Fitting a minibinder to the helical surface of FliJ

A helical surface poses an awkward chemical problem. Its hydrophobic side chains lie strung out among polar and charged ones, so a binder has to cover a long greasy strip without burying polar groups that then lack a partner. The target here was such a surface on the flagellar protein FliJ from Acidithiobacillus, where aromatic and aliphatic residues sit among glutamines, threonines and a few charges.

The target sequence was: MTRKVDPANPWCPLEKHAEIKAQQAAQRVAEQQRRLSAAMHQQKTIDQYAQELSAKSSVWMGADAGCQAFLLGGIQQFQDTIRAVSKTQQSSVENLLSTRDVALEDLRSADAYRRRIVAISDQHALSLKQAAHRAERRLEDDLRNISPTWVFTDR

The starting design, a minibinder of 86 residues, was: GSNIDENIENFSPEDKEAFRLVREIALEVMGMKDKSTEELEAIYVSKFAALYRRYKKYPYAKEMVMQMLRTSRKGRRVLEELLKED

A model of the two together, with the target as the first chain:
Amino acid sequence: MTRKVDPANPWCPLEKHAEIKAQQAAQRVAEQQRRLSAAMHQQKTIDQYAQELSAKSSVWMGADAGCQAFLLGGIQQFQDTIRAVSKTQQSSVENLLSTRDVALEDLRSADAYRRRIVAISDQHALSLKQAAHRAERRLEDDLRNISPTWVFTDR
Amino acid sequence: GSNIDENIENFSPEDKEAFRLVREIALEVMGMKDKSTEELEAIYVSKFAALYRRYKKYPYAKEMVMQMLRTSRKGRRVLEELLKED
């Protein structure tokens, strides 16, 4: 039995490839989570800013500046643009959530593949170890059953 | 509408500051007394033209200031001139 062969694992290149793929997928998840967290923070900031403006708008709308049409138009345009920005940011958050979910599924798939390769490698290594152990027991049994002629006195 | 064209990924600190300044200018002009409509419009347009030149590189700030200028005839004429400078 050639069980003294150096343990050059024939699965090592495939395991390394699978590990790199899973690490790359994990990096993409982390990046998407950072983007999502930043977008959610920005959404909160924009919404807080819009709420502050809304809380003051009753004073703004109640001011007797009604004789200045361009000014009333400007106030309305400002509020409309703030609302449009908030809606656009909400859509961006929703898109980033979807993108993060895709990245998570990709990670799940890459990790499942990595585990499969590791399991195959471990099963193969266990089979070789068990075969070596059986061979060693047979050798030990053979030596134990050898005639006393090889047993020596001291010499 | 156009969610693809309204990407907000780059809503910058400068965009936010410009929005704050737009609000402050509108409030300032609204609070002015003893001025004619023509005087108020001149001040309004002058202030937003300056804001346009300062913030035109920032897409949300640029759009906001353009909309503020479009609410008056003088503002629209000034905006046409500002766009030619680009």

All structures and changes in binding described here were computed, and none was measured. Each variant made one mutation in the working design, meaning the best design up to that point, and was compared with it. A mutation was carried forward only where this is stated.

The first variant, S72W, was predicted to bind far more weakly. The binder's S72 sat in a loop against target F70, and with tryptophan there the model could not place the binder reliably. A large indole probably did not fit where the small serine had been.

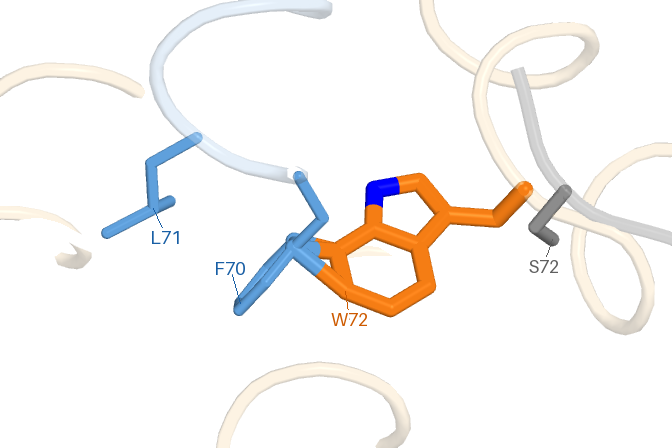
S72W is shown beside target F70 and L71, with the old side chain in gray, the new one in orange and target residues in blue. These views use one predicted model apiece and draw its polar contacts as dashes; the text goes by what most predictions agree on, which may be fewer bonds.

E9Q left predicted affinity about the same. This loop glutamate only grazed target S92, and the glutamine only grazed target Q89. The binder's I8 lost its contact with target T88, but neither that nor the missing charge seemed to matter much.

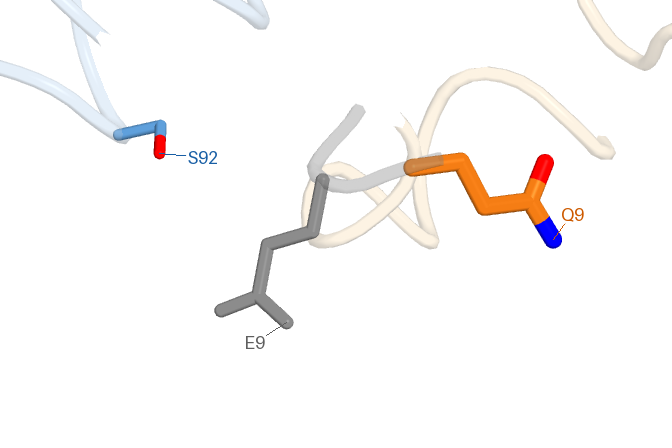
E9Q is shown with target S92.

Q67S, in the third helix, was computed to be roughly neutral. The glutamine had rested against target Q77, whereas the shorter serine hardly reached Q77 or T81. In this design, that packing appeared dispensable.

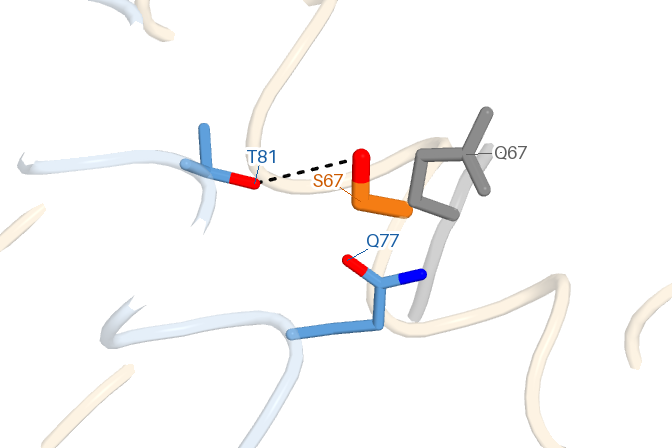
Q67S is shown with target Q77 and T81.

With S72T, the binder was about as likely to bind as before, by the model. Threonine kept the contact with target F70, although some others disappeared, including the hydrogen bond from binder T71 to the F70 backbone. The position apparently had room for an added methyl group, though not for tryptophan.

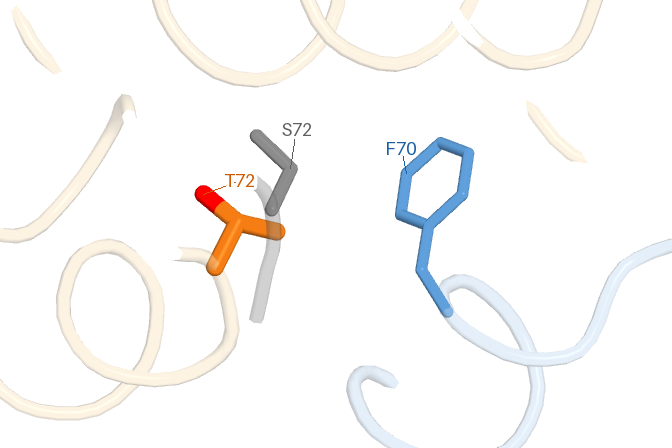
S72T is shown next to target F70.

F11Y raised predicted affinity and became part of the working design. The loop phenylalanine had lain against target Q42, I46 and V85, yet the tyrosine merely brushed V85. Other contacts rearranged: binder I4 met target T81, binder E6 met target A84, and binder I8 traded target T88 for Q42, while binder K16 and M68 each lost a contact. The added hydroxyl may have favored a different seating of the loop, since the tyrosine's own contacts did not explain the gain.

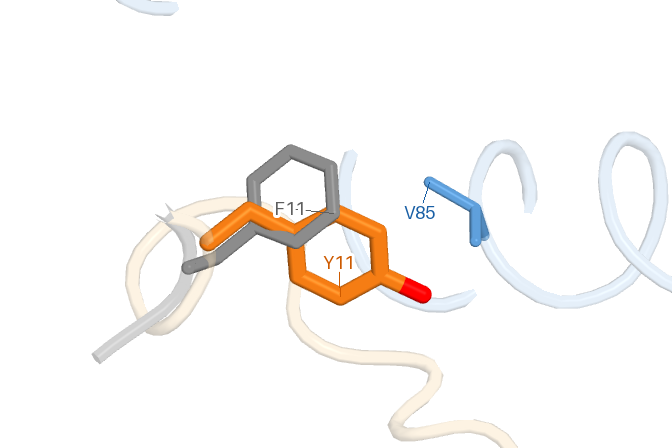
F11Y is shown with target V85, with the old binder laid onto the new pose.

R23G had little effect on predicted binding. In the working design, this first-helix arginine lay against target Y49 and F78 and formed a salt bridge with target E52. Glycine gave up the salt bridge and scarcely reached either ring, suggesting that arginine had contributed little overall. Exposed salt bridges often gain little over leaving both charges in water.

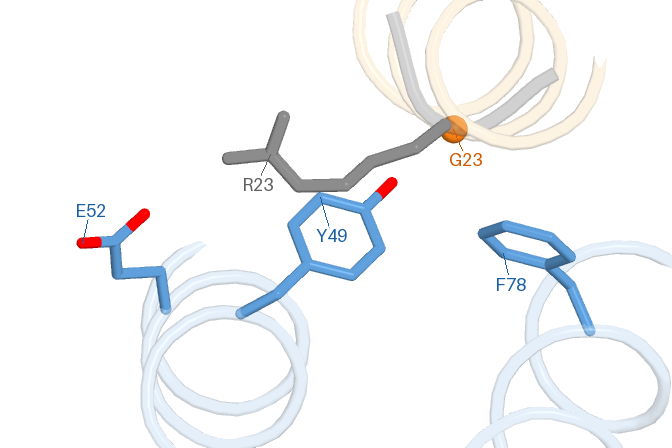
R23G is shown with target Y49, E52 and F78.

T37F was expected to reduce affinity sharply. The threonine, in the second helix, had leaned on target Q68, and the variant yielded no trustworthy bound structure. An aromatic ring may have been too bulky beside that glutamine.

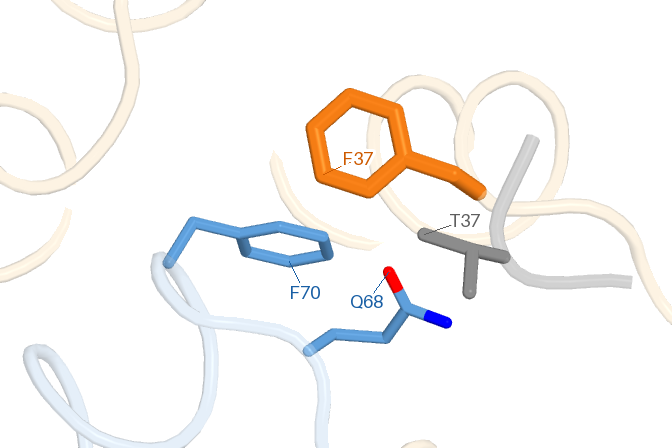
T37F is shown with target Q68 and F70.

L40H, one turn along the same helix, was computed to be strongly unfavorable. Leucine had touched target Q68; histidine kept that contact, added a hydrogen bond to it and reached target F70. However, the binder's I4, E6 and I8 lost their recently acquired contacts with target T81, A84 and Q42. The local gains did not explain the result, but accommodating the ring may have disturbed the fit elsewhere.

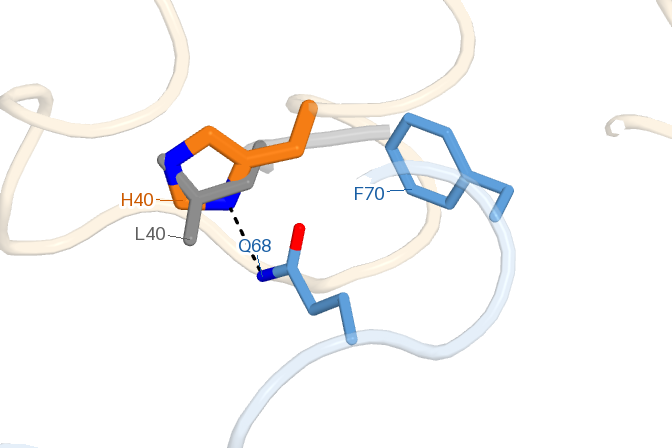
L40H is shown beside target Q68 and F70.

After E6V, predicted affinity was essentially unchanged. The loop glutamate had contacted target A84, and valine covered both A84 and V85. A little more hydrophobic contact at this end of the site brought no evident benefit.

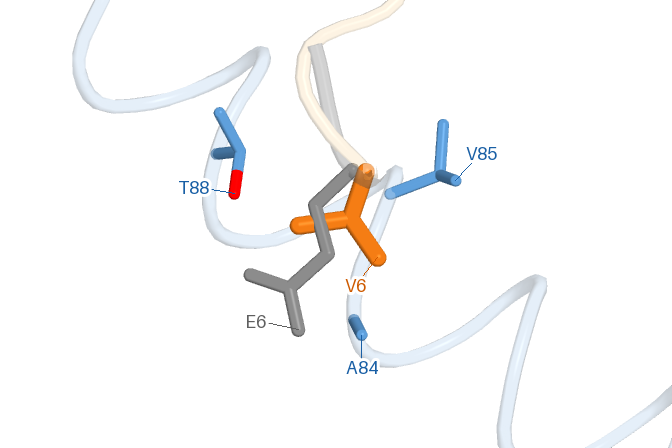
E6V is shown with target A84, V85 and T88.

M30I was predicted to bind about as tightly as the working design. The first-helix methionine had nestled among target S57, W60, L71 and I75. Isoleucine retained W60 and L71 and picked up K56 while losing the other two, so a branched aliphatic side chain seemed an adequate substitute.

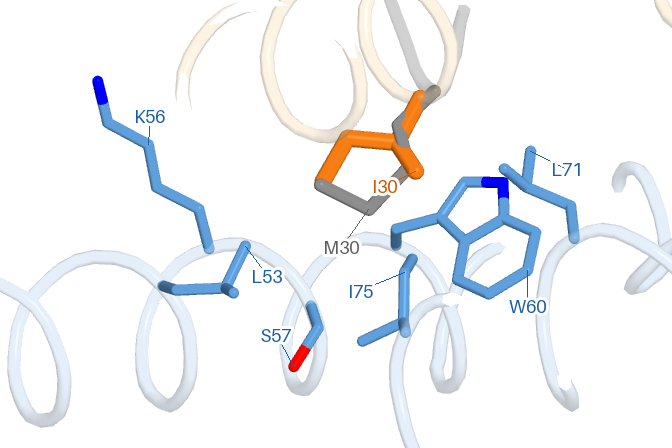
M30I is shown among target L53, K56, S57, W60, L71 and I75.

L40F made the design much less likely to bind, by the model. Where leucine had rested on target Q68, phenylalanine gave no dependable complex to inspect. Since both a polar ring and a nonpolar ring had fared badly here, shape or bulk was a likelier cause than polarity.

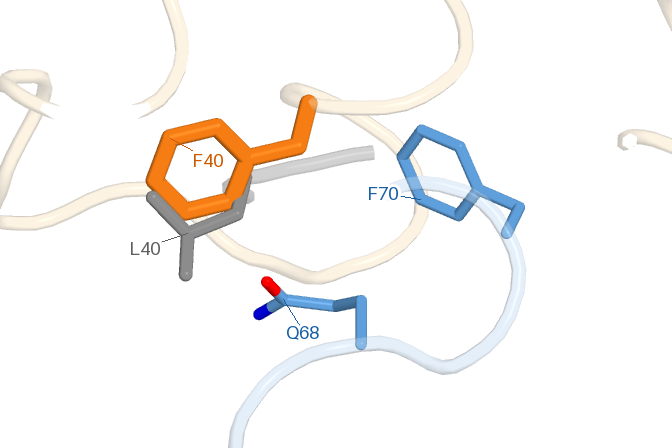
L40F is shown with target Q68 and F70.

For E41A, predicted affinity was far lower. Both glutamate and alanine contacted target F70 from the second helix, but the binder shifted its position. Its I4, E6 and I8 lost contacts with target T81, A84 and Q42, while its N10, Y11 and K16 gained others. The longer glutamate may have helped set the binder's orientation, though this variant could not separate length from charge.

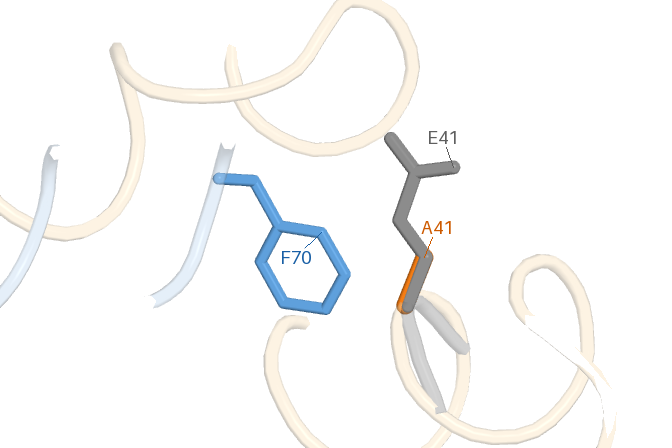
E41A is shown with target F70, with the old binder laid onto the new pose.

M30F was predicted to bind much more weakly. The ring still met target W60 and L71 and reached C67, but it lacked methionine's contacts with target S57 and I75. Isoleucine had lost those too without penalty, so the likelier problem was a rigid ring altering how the binder sat. Consistent with that, the distant binder residues E6 and I8 lost contacts.

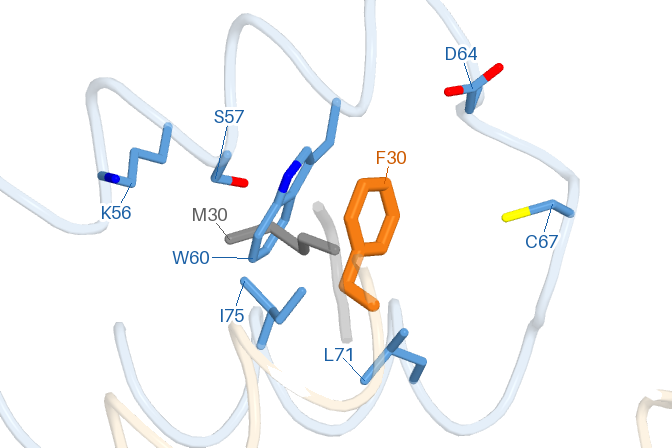
M30F is shown among target K56, S57, W60, D64, C67, L71 and I75.

R23V was expected to enhance affinity, and it joined F11Y in the working design. Valine gave up the salt bridge to target E52, kept the contacts with target Y49 and F78, and added L53. Elsewhere, binder E9 and K16 gained hydrogen bonds to target Q89 and Q42, respectively, and binder F19 exchanged target T81 for Y49. A compact nonpolar side chain plausibly suited this hydrophobic patch better than charged arginine or glycine, which had nothing to fill it with.

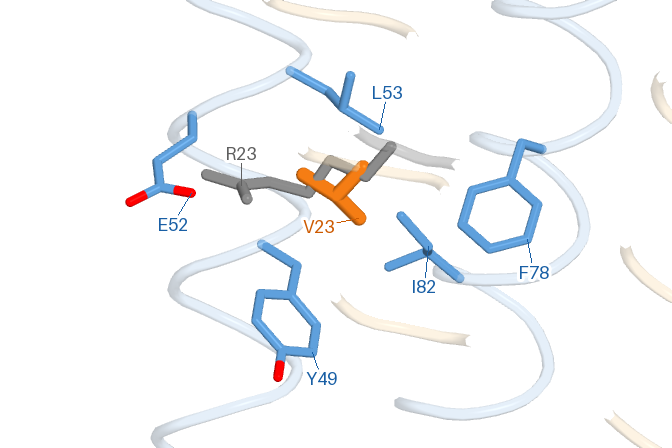
R23V is shown with target Y49, E52, L53, F78 and I82.

E6W was computed to be neither favorable nor unfavorable. Tryptophan extended the glutamate's contact with target A84 to T81 and V85, and its backbone formed a hydrogen bond to target T88. Meanwhile, binder I4 and N7 came away from target T81 and T88, so the new residue may simply have taken over from its neighbors.

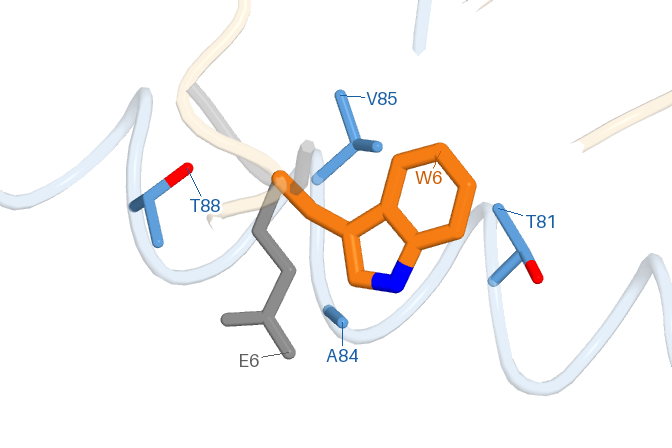
E6W is shown with target T81, A84, V85 and T88.

F19Q lowered predicted affinity greatly. This first-helix phenylalanine had sat against target Y49, F78 and I82, and with glutamine the model found no convincing way to bind. A polar amide was probably a poor replacement for a ring in such hydrophobic surroundings.

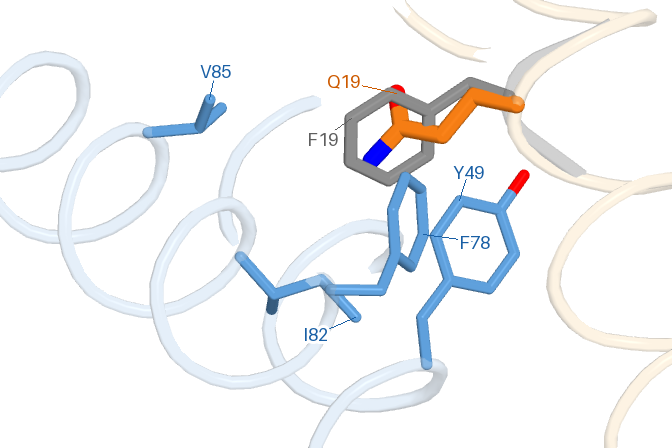
F19Q is shown with target Y49, F78, I82 and V85, with the variant laid onto the earlier design's pose.

Q67S, now made alongside F11Y and R23V, was predicted to bind more weakly. Serine still touched target Q77, but the hydrogen bond from the binder's backbone to that residue was gone, as were contacts made by binder I4, E6 and N7. The same mutation had been neutral in the starting design, which suggested that the glutamine's value depended on how the rest of the binder was seated.

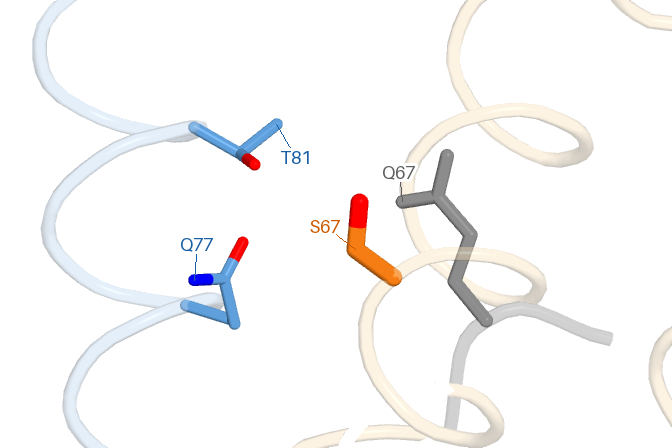
Q67S is shown beside target Q77 and T81.

The best design overall carried F11Y and R23V. Its predicted affinity was far higher than that of the starting design, and its interface was modelled with confidence.

Its sequence was: GSNIDENIENYSPEDKEAFRLVVEIALEVMGMKDKSTEELEAIYVSKFAALYRRYKKYPYAKEMVMQMLRTSRKGRRVLEELLKED

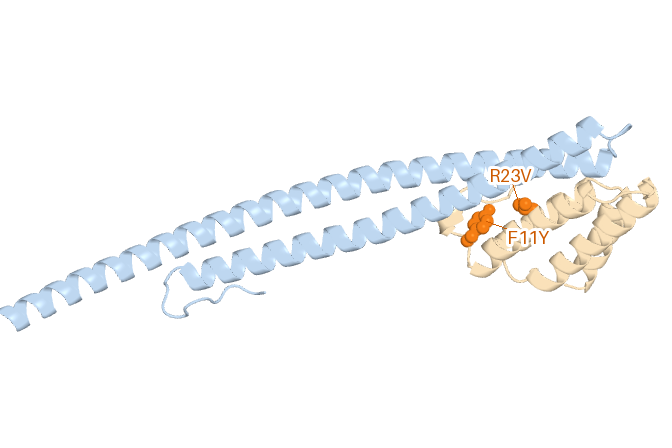
The whole final complex is shown with the target in pale blue, the binder in pale orange and the side chains changed by F11Y and R23V as orange spheres.

Taken together, the predictions favored a binder whose first helix laid well-sized nonpolar side chains along the target's hydrophobic strip. That meant phenylalanine at binder position 19 against target Y49, F78 and I82, valine at 23 against target Y49, L53 and F78, and methionine or isoleucine at 30 against target W60 and L71. Around target Q68 and F70, they favored keeping the binder's T37, L40 and E41, with a small serine or threonine at 72. Binder Y44, M68 and T71 also lined the interface but were never varied. In the binder's opening loop, tyrosine was preferred to phenylalanine at 11, while positions 6 and 9 tolerated the changes tried.

The predictions argued against aromatic rings at binder positions 30, 37, 40 and 72, against a polar amide at 19, and against trimming E41 to alanine or, in the final setting, Q67 to serine. By the model, this target rewarded side chains that fitted the available space more than those that simply touched more of it.